# Mutating an antibody Fv against a Methanocella glutaredoxin-like protein

The target is a YruB-family glutaredoxin-like protein from Methanocella: MKKVKIYSQPTCPDCNNVKAYLDRKGVPYEDINVQEDKKAMEEMVRRYGIRVTPVIIIGDRVMVGFNAPKLNKLLSAED

The starting design is an antibody Fv: VH: QVQLVQSGAEVKKPGASVKVSCKASGYTFTDYAMNWVRQAPGQGLEWMGLIDSEGIYTNYAQKLQGRVTMTTDTSTSTAYMELRSLRSDDTAVYYCARMDSSGSFDYWGQGTLVTVSS VL: DIQMTQSPSSLSASVGDRVTITCKASQNIDYWLGWYQQKPGKAPKRLIYSASSLDSGVPSRFSGSGSGTEFTLTISNLQPEDFATYYCQQTYSAPLTFGQGTKLEIK

A model of the two together, with the target as the first chain:
Amino acid sequence: MKKVKIYSQPTCPDCNNVKAYLDRKGVPYEDINVQEDKKAMEEMVRRYGIRVTPVIIIGDRVMVGFNAPKLNKLLSAED
Amino acid sequence: QVQLVQSGAEVKKPGASVKVSCKASGYTFTDYAMNWVRQAPGQGLEWMGLIDSEGIYTNYAQKLQGRVTMTTDTSTSTAYMELRSLRSDDTAVYYCARMDSSGSFDYWGQGTLVTVSS
Amino acid sequence: DIQMTQSPSSLSASVGDRVTITCKASQNIDYWLGWYQQKPGKAPKRLIYSASSLDSGVPSRFSGSGSGTEFTLTISNLQPEDFATYYCQQTYSAPLTFGQGTKLEIK
């Protein structure tokens, strides 16, 4: 089972949509609120150059924004 | 002491490719994205793209999409930028630059002159 | 894409002068802006990050201000080593575009 991490903000509609989607699929994830966690925001910018959410980390892969077909492909891909 | 040391100057013909290296030292390489910026003679700075240092995320300037590839080698703390199908207007100094949490670039390599001429 | 417009494109000033360089963004970039100094044949050097924060080792005669779409770099008590080209850069969203530069020359 791949570890899923989501950098998100409460005011981000796509963040809420990706979490709802994963909830429906029964896929566990760590939700990191970058609005409350300053170190997580700093890491997101410093490591990826991204300041918009959602940023979805699936194992060693990164998806920016929510795209359900692309997300499914990344979740099912083998190492 | 953070340091970014780039490979030496290159002279290329139109249609060739160039691969510039940027060796990092003095910090944890995987904690910071690497950016590439170029500057044509007498011109301003042009952002080319970035790569996360673990090599799992890239973002290229649309103008260069399809011609540029950025990679990293974490075992040597080295970033690479390859530009293909070179044209004379690709003549420029190419810089690597480290990105910090402000999104701006706190350390720069010394630059690599790439000259494209027939 | 976010366009960054610097003004003036060039200016002449004397040692001891105070100069101001303006950078305008085509959309709101909050405080996601850096300023760089570049001397001929050298890599750029960061002066200011996050619009107004002075980078380590940069003299206090340099200051940055502004937010949203309009930003300024002010250099007080100009020194001979300050004659260079200055660039702003938005770091809000890729492509991380630079202004076209401002060349500061000795009068």
């Amino acid at each position: 089972m791949k570890k899923v991490k989501i950098y998100s903000q409460p005011t981000c509609p796509d963040c809420n949509n990706v979490k709802a989607y994963l909830d429906r699929k029964g896929v566990p994830y760590e939700d990191i609120n970058v609005q409350e966690d300053k170190k997580a925001m700093e890491e997101m910018v410093r490591r990826y150059g991204i300041r918009v959410t959602p940023v979805i980390i699936i194992g060693d892969r990164v998806m920016v924004g929510f795209n359900a077909p692309k997300l499914n492909k990344l979740l099912s891909a083998e190492d | 002491q953070v340091q970014l040391v780039q490979s030496g100057a290159e002279v290329k013909k139109p249609g060739a490719s160039v691969k510039v290296s940027c060796k990092a030292s003095g910090y944890t390489f995987t904690d910071y994205a690497m950016n590439w910026v170029r500057q044509a003679p007498g011109q301003g700075l042009e952002w080319m793209g970035l790569i996360d240092s673990e090599g799992i995320y890239t973002n290229y300037a649309q103008k260069l999409q399809g011609r540029v590839t950025m990679t990293t080698d974490t075992s040597t703390s080295t970033a690479y930028m390859e530009l293909r199908s070179l044209r004379s207007d690709d003549t420029a100094v190419y810089y690597c630059a480290r990105m910090d949490s402000s999104g701006s670039f706190d350390y720069w390599g010394q630059g690599t002159l790439v000259t494209v001429s027939s | 894409d976010i366009q960054m417009t610097q003004s003036p494109s060039s200016l002449s000033a004397s040692v001891g002068d105070r100069v101001t360089i303006t950078c305008k963004a085509s959309q709101n970039i909050d405080y996601w802006l850096g300023w760089y100094q570049q001397k001929p044949g050298k890599a750029p050097k960061r002066l200011i990050y996050s619009a107004s924060s002075l980078d380590s080792g940069v003299p206090s005669r340099f200051s940055g201000s502004g937010s949203g779409t309009e930003f300024t770099l002010t250099i007080s008590n100009l020194q001979p080593e300050d004659f260079a080209t200055y660039y702003c850069q938005q770091t809000y969203s890729a492509p991380l575009t630079f202004g076209q530069g401002t060349k500061l020359e000795i009068k």

Numbering runs sequentially along each chain, without an antibody scheme. Antibody residues are labelled heavy-chain or light-chain, and the others belong to the target. All structures and effects on binding here are computed from predictions of the interface, and none is measured.

The site runs from a helical stretch of the target (E42, V45, R46, R47, Y48) into a loop (G49, I50, R51), and takes in a second loop (G59, D60) and a strand (R61, V62, V64). At the start, CDR-H1 lies against R46 and R47, while CDR-H2 reaches from R47 to the strand. CDR-H3 meets E42 and G49, and the light chain sits near M41, V45 and R51. Each variant is compared with the working design, meaning the best one so far.

1. Heavy-chain D31T, in CDR-H1, is predicted to be tolerated, with no clear change. Aspartate and threonine make the same backbone hydrogen bond to target R46, which suggests that this contact depends little on the side chain. The working design keeps its aspartate.

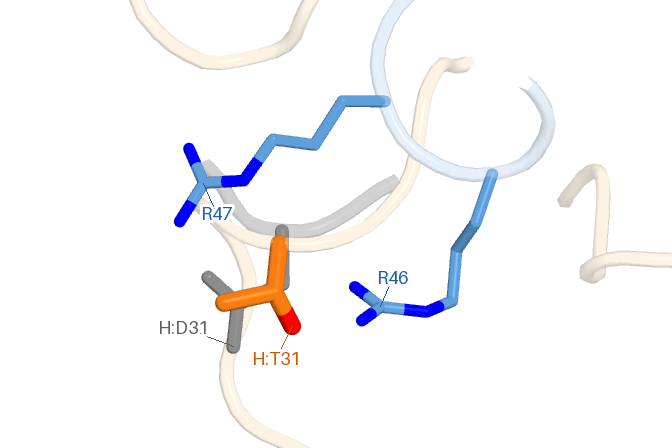
Heavy-chain D31T beside target R46 and R47, with the old side chain in gray, the new one in orange and target residues in blue. Each close-up shows one of several predicted models, with close polar atoms joined by dashes; the discussion ignores those that don't recur across predictions.

2. Heavy-chain D31N and Y32R, together with light-chain D30N, come out far behind in the prediction and are dropped. The antibody can no longer be placed reliably on the target. Heavy-chain D31 and Y32 previously met target R46, and light-chain D30 grazed R51. Removing acids and adding an arginine plausibly suits this arginine-rich surface poorly, though no single mutation can be blamed.

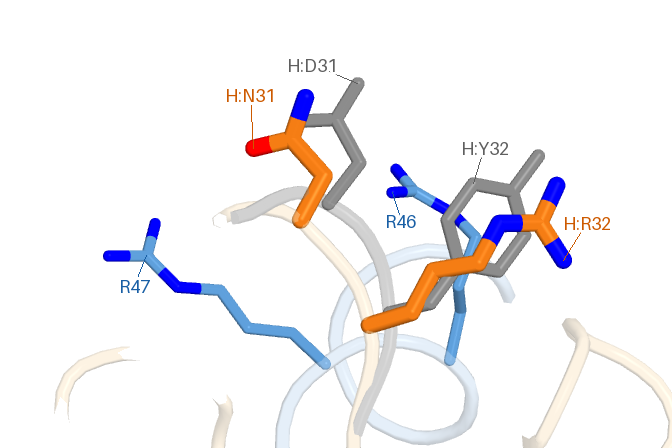
Heavy-chain D31N and Y32R with target R46 and R47.

3. Pairing heavy-chain Y57L with light-chain W32D is predicted to impair binding severely, so neither stays. In the working design, the CDR-H2 tyrosine rests on target Y48, I50, V62 and V64, and the CDR-L1 tryptophan covers M41, V45 and R51. The variant has no dependable binding mode, perhaps because these largely nonpolar patches need broad rings over them.

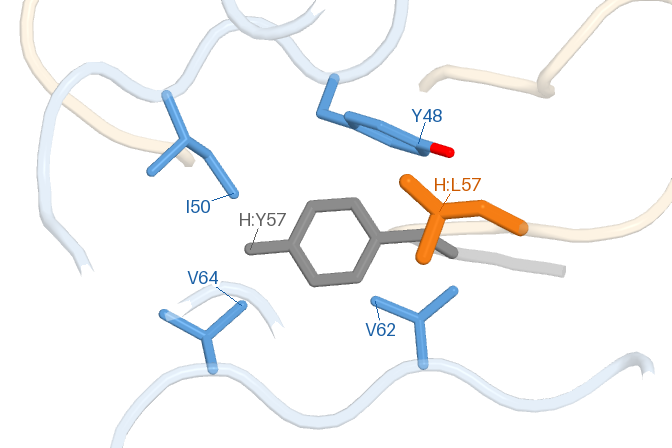
Heavy-chain Y57L with target Y48, I50, V62 and V64.

4. Heavy-chain S102H, in CDR-H3, comes out behind in the prediction and is set aside. The serine only brushes target V45, and the histidine finds no stable partner. New packing elsewhere, of heavy-chain L50 on target G49 and heavy-chain S101 on target R46, leaves the decline unexplained.

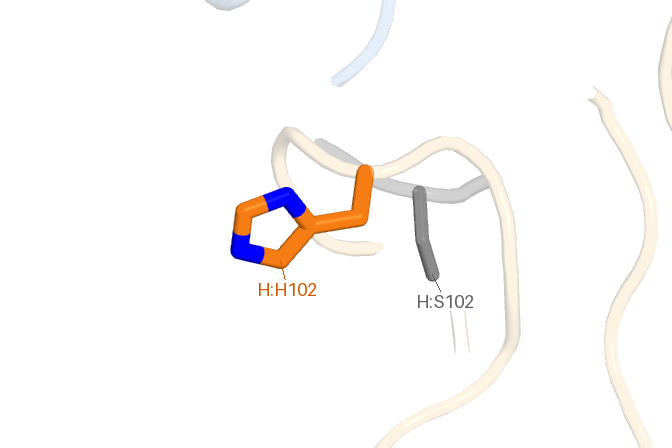
Heavy-chain S102H, with no target residue near enough to draw.

5. Heavy-chain I56V and Y57R, neighbours in CDR-H2, are predicted to be damaging together. The shorter valine loses the isoleucine's contacts with target D60 and V62, while the arginine keeps I50 and V62 but gives up Y48 and V64. Heavy-chain T30, D31 and S53 gain polar bonds to target R47, apparently too little to offset the lost packing. The working design stands.

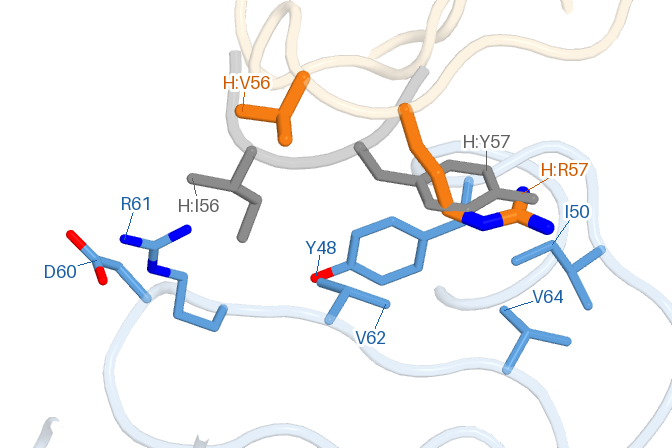
Heavy-chain I56V and Y57R with target Y48, I50, D60, R61, V62 and V64.

6. With heavy-chain A33P and S101L, predicted binding falls sharply, and both are discarded. The CDR-H1 alanine shares a backbone-to-backbone hydrogen bond with target R46 and sits against R47, while the CDR-H3 serine touches E42. No trustworthy pose emerges for the variant. Proline lacks a backbone NH and could break that bond, but the leucine may also contribute.

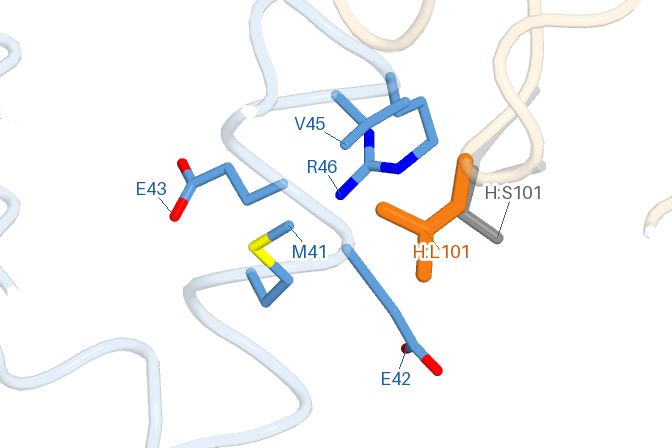
Heavy-chain S101L, laid onto the earlier design's pose, with target M41, E42, E43, V45 and R46.

7. Heavy-chain A33D alone is predicted to be highly damaging and is rejected. The alanine's close fit against target R46 and R47 gives way to an uncertain placement of the antibody. An acid might seem attractive beside arginines, but where the backbones approach this closely there is probably no room for a larger, charged group.

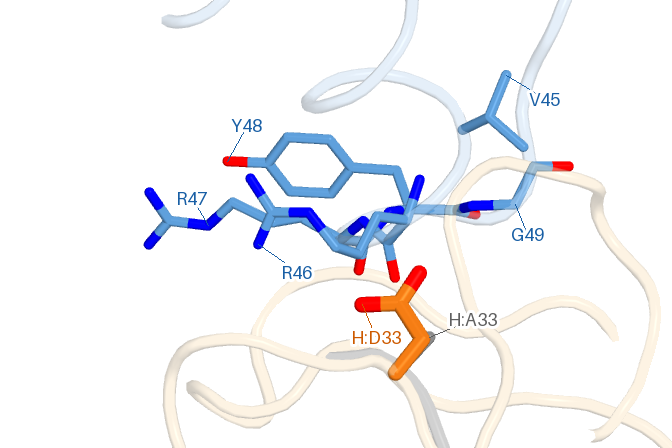
Heavy-chain A33D, laid onto the earlier design's pose, with target V45 through G49.

8. Heavy-chain I56F with light-chain T91D and Y92F is predicted to improve binding. In CDR-L3, the threonine had no steady partner, whereas the aspartate forms a salt bridge and a backbone hydrogen bond with target R51. Heavy-chain S102 also gains a backbone hydrogen bond to that arginine. Some packing recedes: light-chain F92 only skims target R51, heavy-chain F56 keeps target D60 but loses V62, and light-chain W32 leaves target M41 and V45. The new charge pair is a likely source of the gain, although this variant does not isolate it. All three mutations enter the working design.

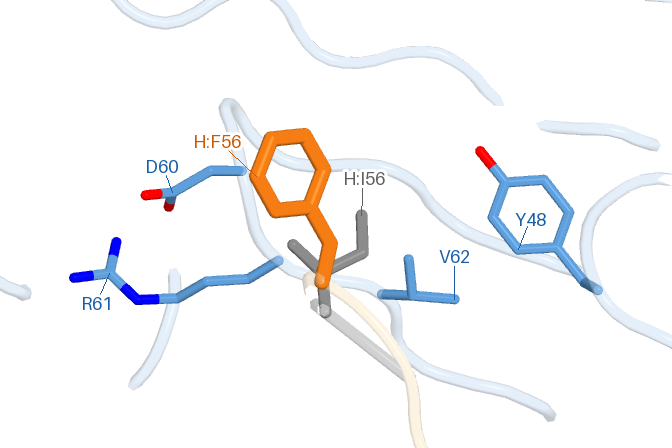
Heavy-chain I56F with target Y48, D60, R61 and V62.

9. Heavy-chain S101G comes out ahead in the prediction and is carried forward. The serine lies against target E42 and R46, while glycine makes only glancing contact with E42, V45 and R46. No new bond accounts for the gain. Removing the side chain may let CDR-H3 settle more easily beside the helix.

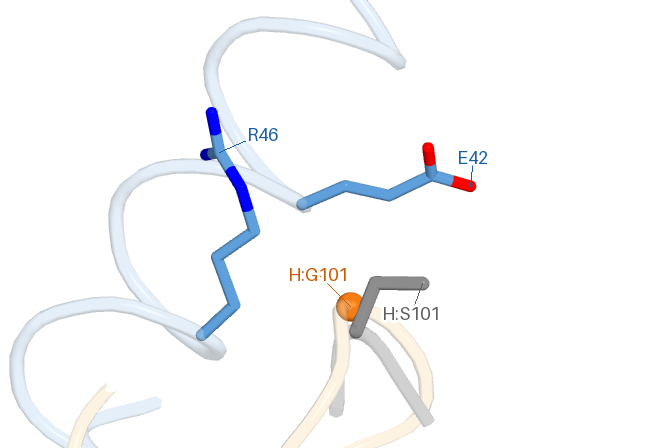
Heavy-chain S101G with target E42 and R46.

10. Combining heavy-chain T30H and D100H with light-chain F92Y is predicted to impair binding, and none is kept. In the working design, heavy-chain T30 now has a backbone hydrogen bond to target R47, and heavy-chain D31 has a salt bridge to it. The variant loses both. Heavy-chain position 100 and light-chain position 92 make only faint contact before and after, so the loosened hold on R47 is the likelier cause.

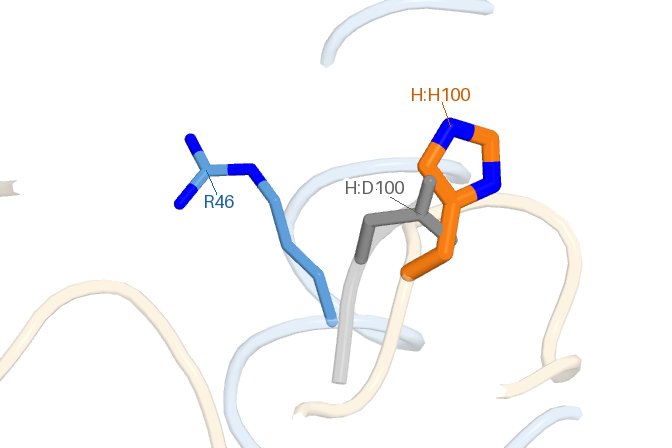
Heavy-chain D100H with target R46.

11. Heavy-chain A33I plus Y57S falls far behind in the prediction and goes no further. Its position on the target is unresolved. Isoleucine may crowd the approach to target R46 and R47, and serine is probably too small to replace the ring over Y48, I50, V62 and V64.

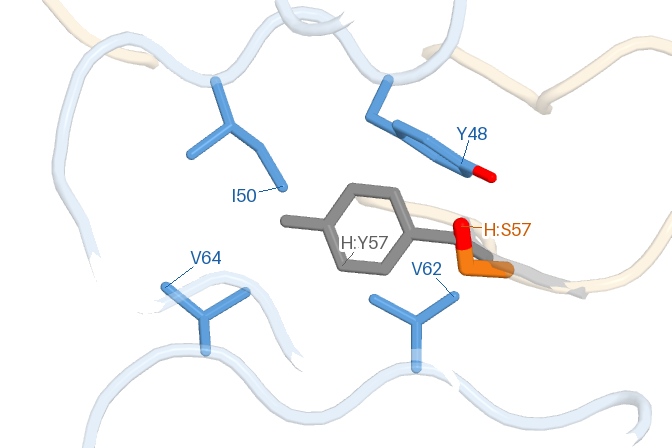
Heavy-chain Y57S, laid onto the earlier design's pose, with target Y48, I50, V62 and V64.

12. Heavy-chain G101Y is predicted to be damaging, so glycine remains. The tyrosine packs against target E42, which glycine hardly reaches, so added contact need not mean a better interface. Since glycine outdoes both serine and tyrosine, small size or backbone freedom seems to matter more here.

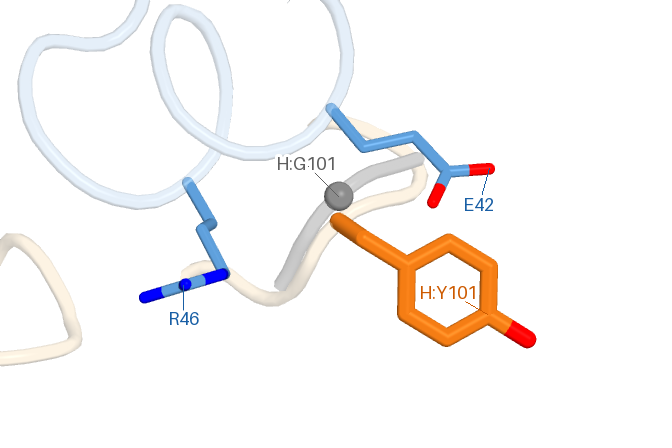
Heavy-chain G101Y with target E42 and R46.

13. The prediction puts light-chain D91W behind the working design, which retains the aspartate. Tryptophan trades the salt bridge and hydrogen bond with target R51 for packing on G49 and a hydrogen bond to its backbone. Other contacts appear, including a backbone hydrogen bond from light-chain F92 to target R51. However, heavy-chain T30 and D31 lose their bonds to target R47, and heavy-chain Y57 leaves target Y48. The acid thus appears useful both for its charge and for how it seats the antibody.

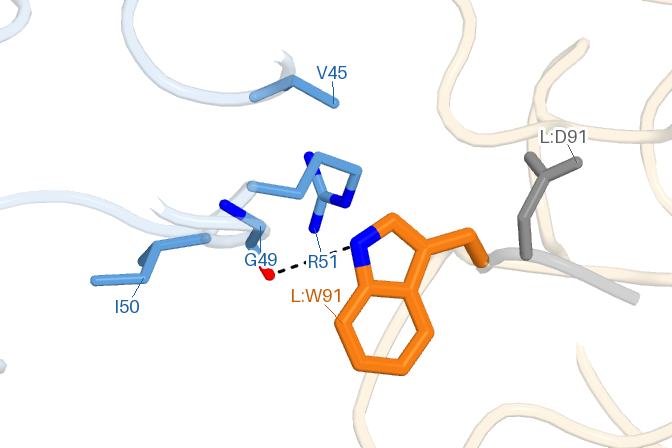
Light-chain D91W with target V45, G49, I50 and R51.

14. Heavy-chain M99F and D100R, in CDR-H3, are predicted to impair binding greatly and are abandoned. The methionine rested on target G49 and the aspartate lay at the edge of V45 and R46, but the variant cannot be positioned with confidence. A rigid ring may fit poorly against the loop, or the added positive charge may repel R46.

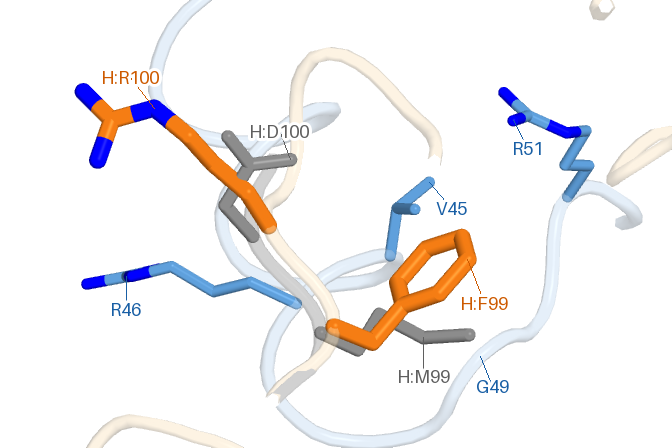
Heavy-chain M99F and D100R, laid onto the earlier design's pose, with target V45, R46, G49 and R51.

15. Heavy-chain T30W with G101Y comes out behind in the prediction, leaving the working design unchanged. The tyrosine again meets target E42. The tryptophan only grazes R47, losing the threonine's hydrogen bond, and the heavy-chain D31 salt bridge disappears too. This echoes variant 10, but the tyrosine is unfavorable by itself, so the tryptophan's share is unclear.

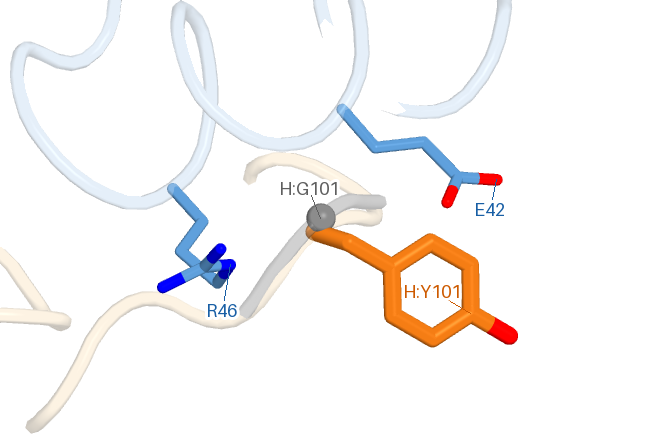
Heavy-chain G101Y in this variant, with target E42 and R46.

16. Heavy-chain S102T with light-chain F92Q is predicted to be advantageous, and both join the working design. Threonine preserves the serine's backbone hydrogen bond to target R51, and glutamine touches R51 as lightly as phenylalanine did. The contacts do not explain the gain. A branched threonine might steady CDR-H3, or a polar glutamine might better suit the rim of the interface.

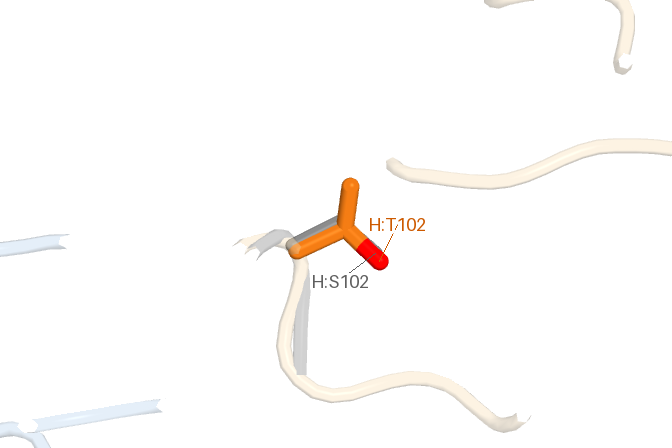
Heavy-chain S102T, with no target residue near enough to draw.

17. Heavy-chain Y57V and G101D with light-chain D91G are predicted to be severely damaging and are not adopted. Of the tyrosine's partners, valine keeps only target V62. The new aspartate sits close to the like charge of E42, and glycine retains the backbone bond to R51 without the salt bridge. Heavy-chain D31 and A33 also lose contacts with target R47. Added packing of heavy-chain F56 on target R61 and V62 seemingly cannot compensate.

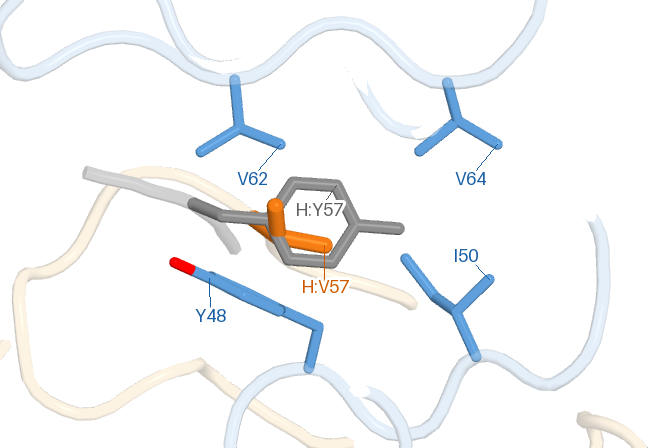
Heavy-chain Y57V with target Y48, I50, V62 and V64.

The best design overall is variant 16, which comes out far ahead of the start in the prediction and has a confidently modelled interface. It carries heavy-chain I56F, S101G and S102T, and light-chain T91D and Y92Q.

Its sequence is: VH: QVQLVQSGAEVKKPGASVKVSCKASGYTFTDYAMNWVRQAPGQGLEWMGLIDSEGFYTNYAQKLQGRVTMTTDTSTSTAYMELRSLRSDDTAVYYCARMDGTGSFDYWGQGTLVTVSS VL: DIQMTQSPSSLSASVGDRVTITCKASQNIDYWLGWYQQKPGKAPKRLIYSASSLDSGVPSRFSGSGSGTEFTLTISNLQPEDFATYYCQQDQSAPLTFGQGTKLEIK

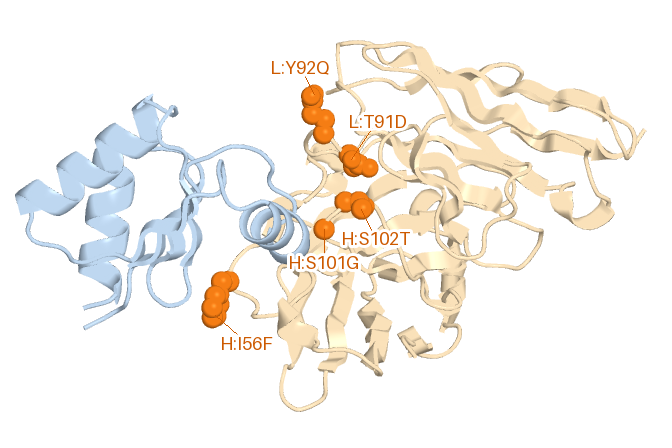
The final complex, with the target in pale blue, the antibody in pale orange and side chains that differ from the start as orange spheres.

The predictions favor a binder that meets this target's arginines with well-placed acids and backbone hydrogen bonds. Target R47 pairs with heavy-chain D31 and E54 and bonds to heavy-chain T30, while target R46 lies along heavy-chain D31, Y32 and A33. Target R51 is held by an acid at light-chain 91, supported by light-chain W32 and heavy-chain T102. The nonpolar patch of Y48, I50, V62 and V64 appears best served by the broad aromatic ring of heavy-chain Y57, and heavy-chain M99 covers nearby target G49.

Beside the helix, the predictions favor small residues: alanine at heavy-chain 33 and glycine at heavy-chain 101. They disfavor aspartate at the former, tyrosine at the latter, histidine at heavy-chain 102 and loss of the acid at light-chain 91. Less directly, the combined variants argue against replacing heavy-chain Y57, enlarging heavy-chain T30, putting an acid beside target E42 or bringing positive charge toward target R46.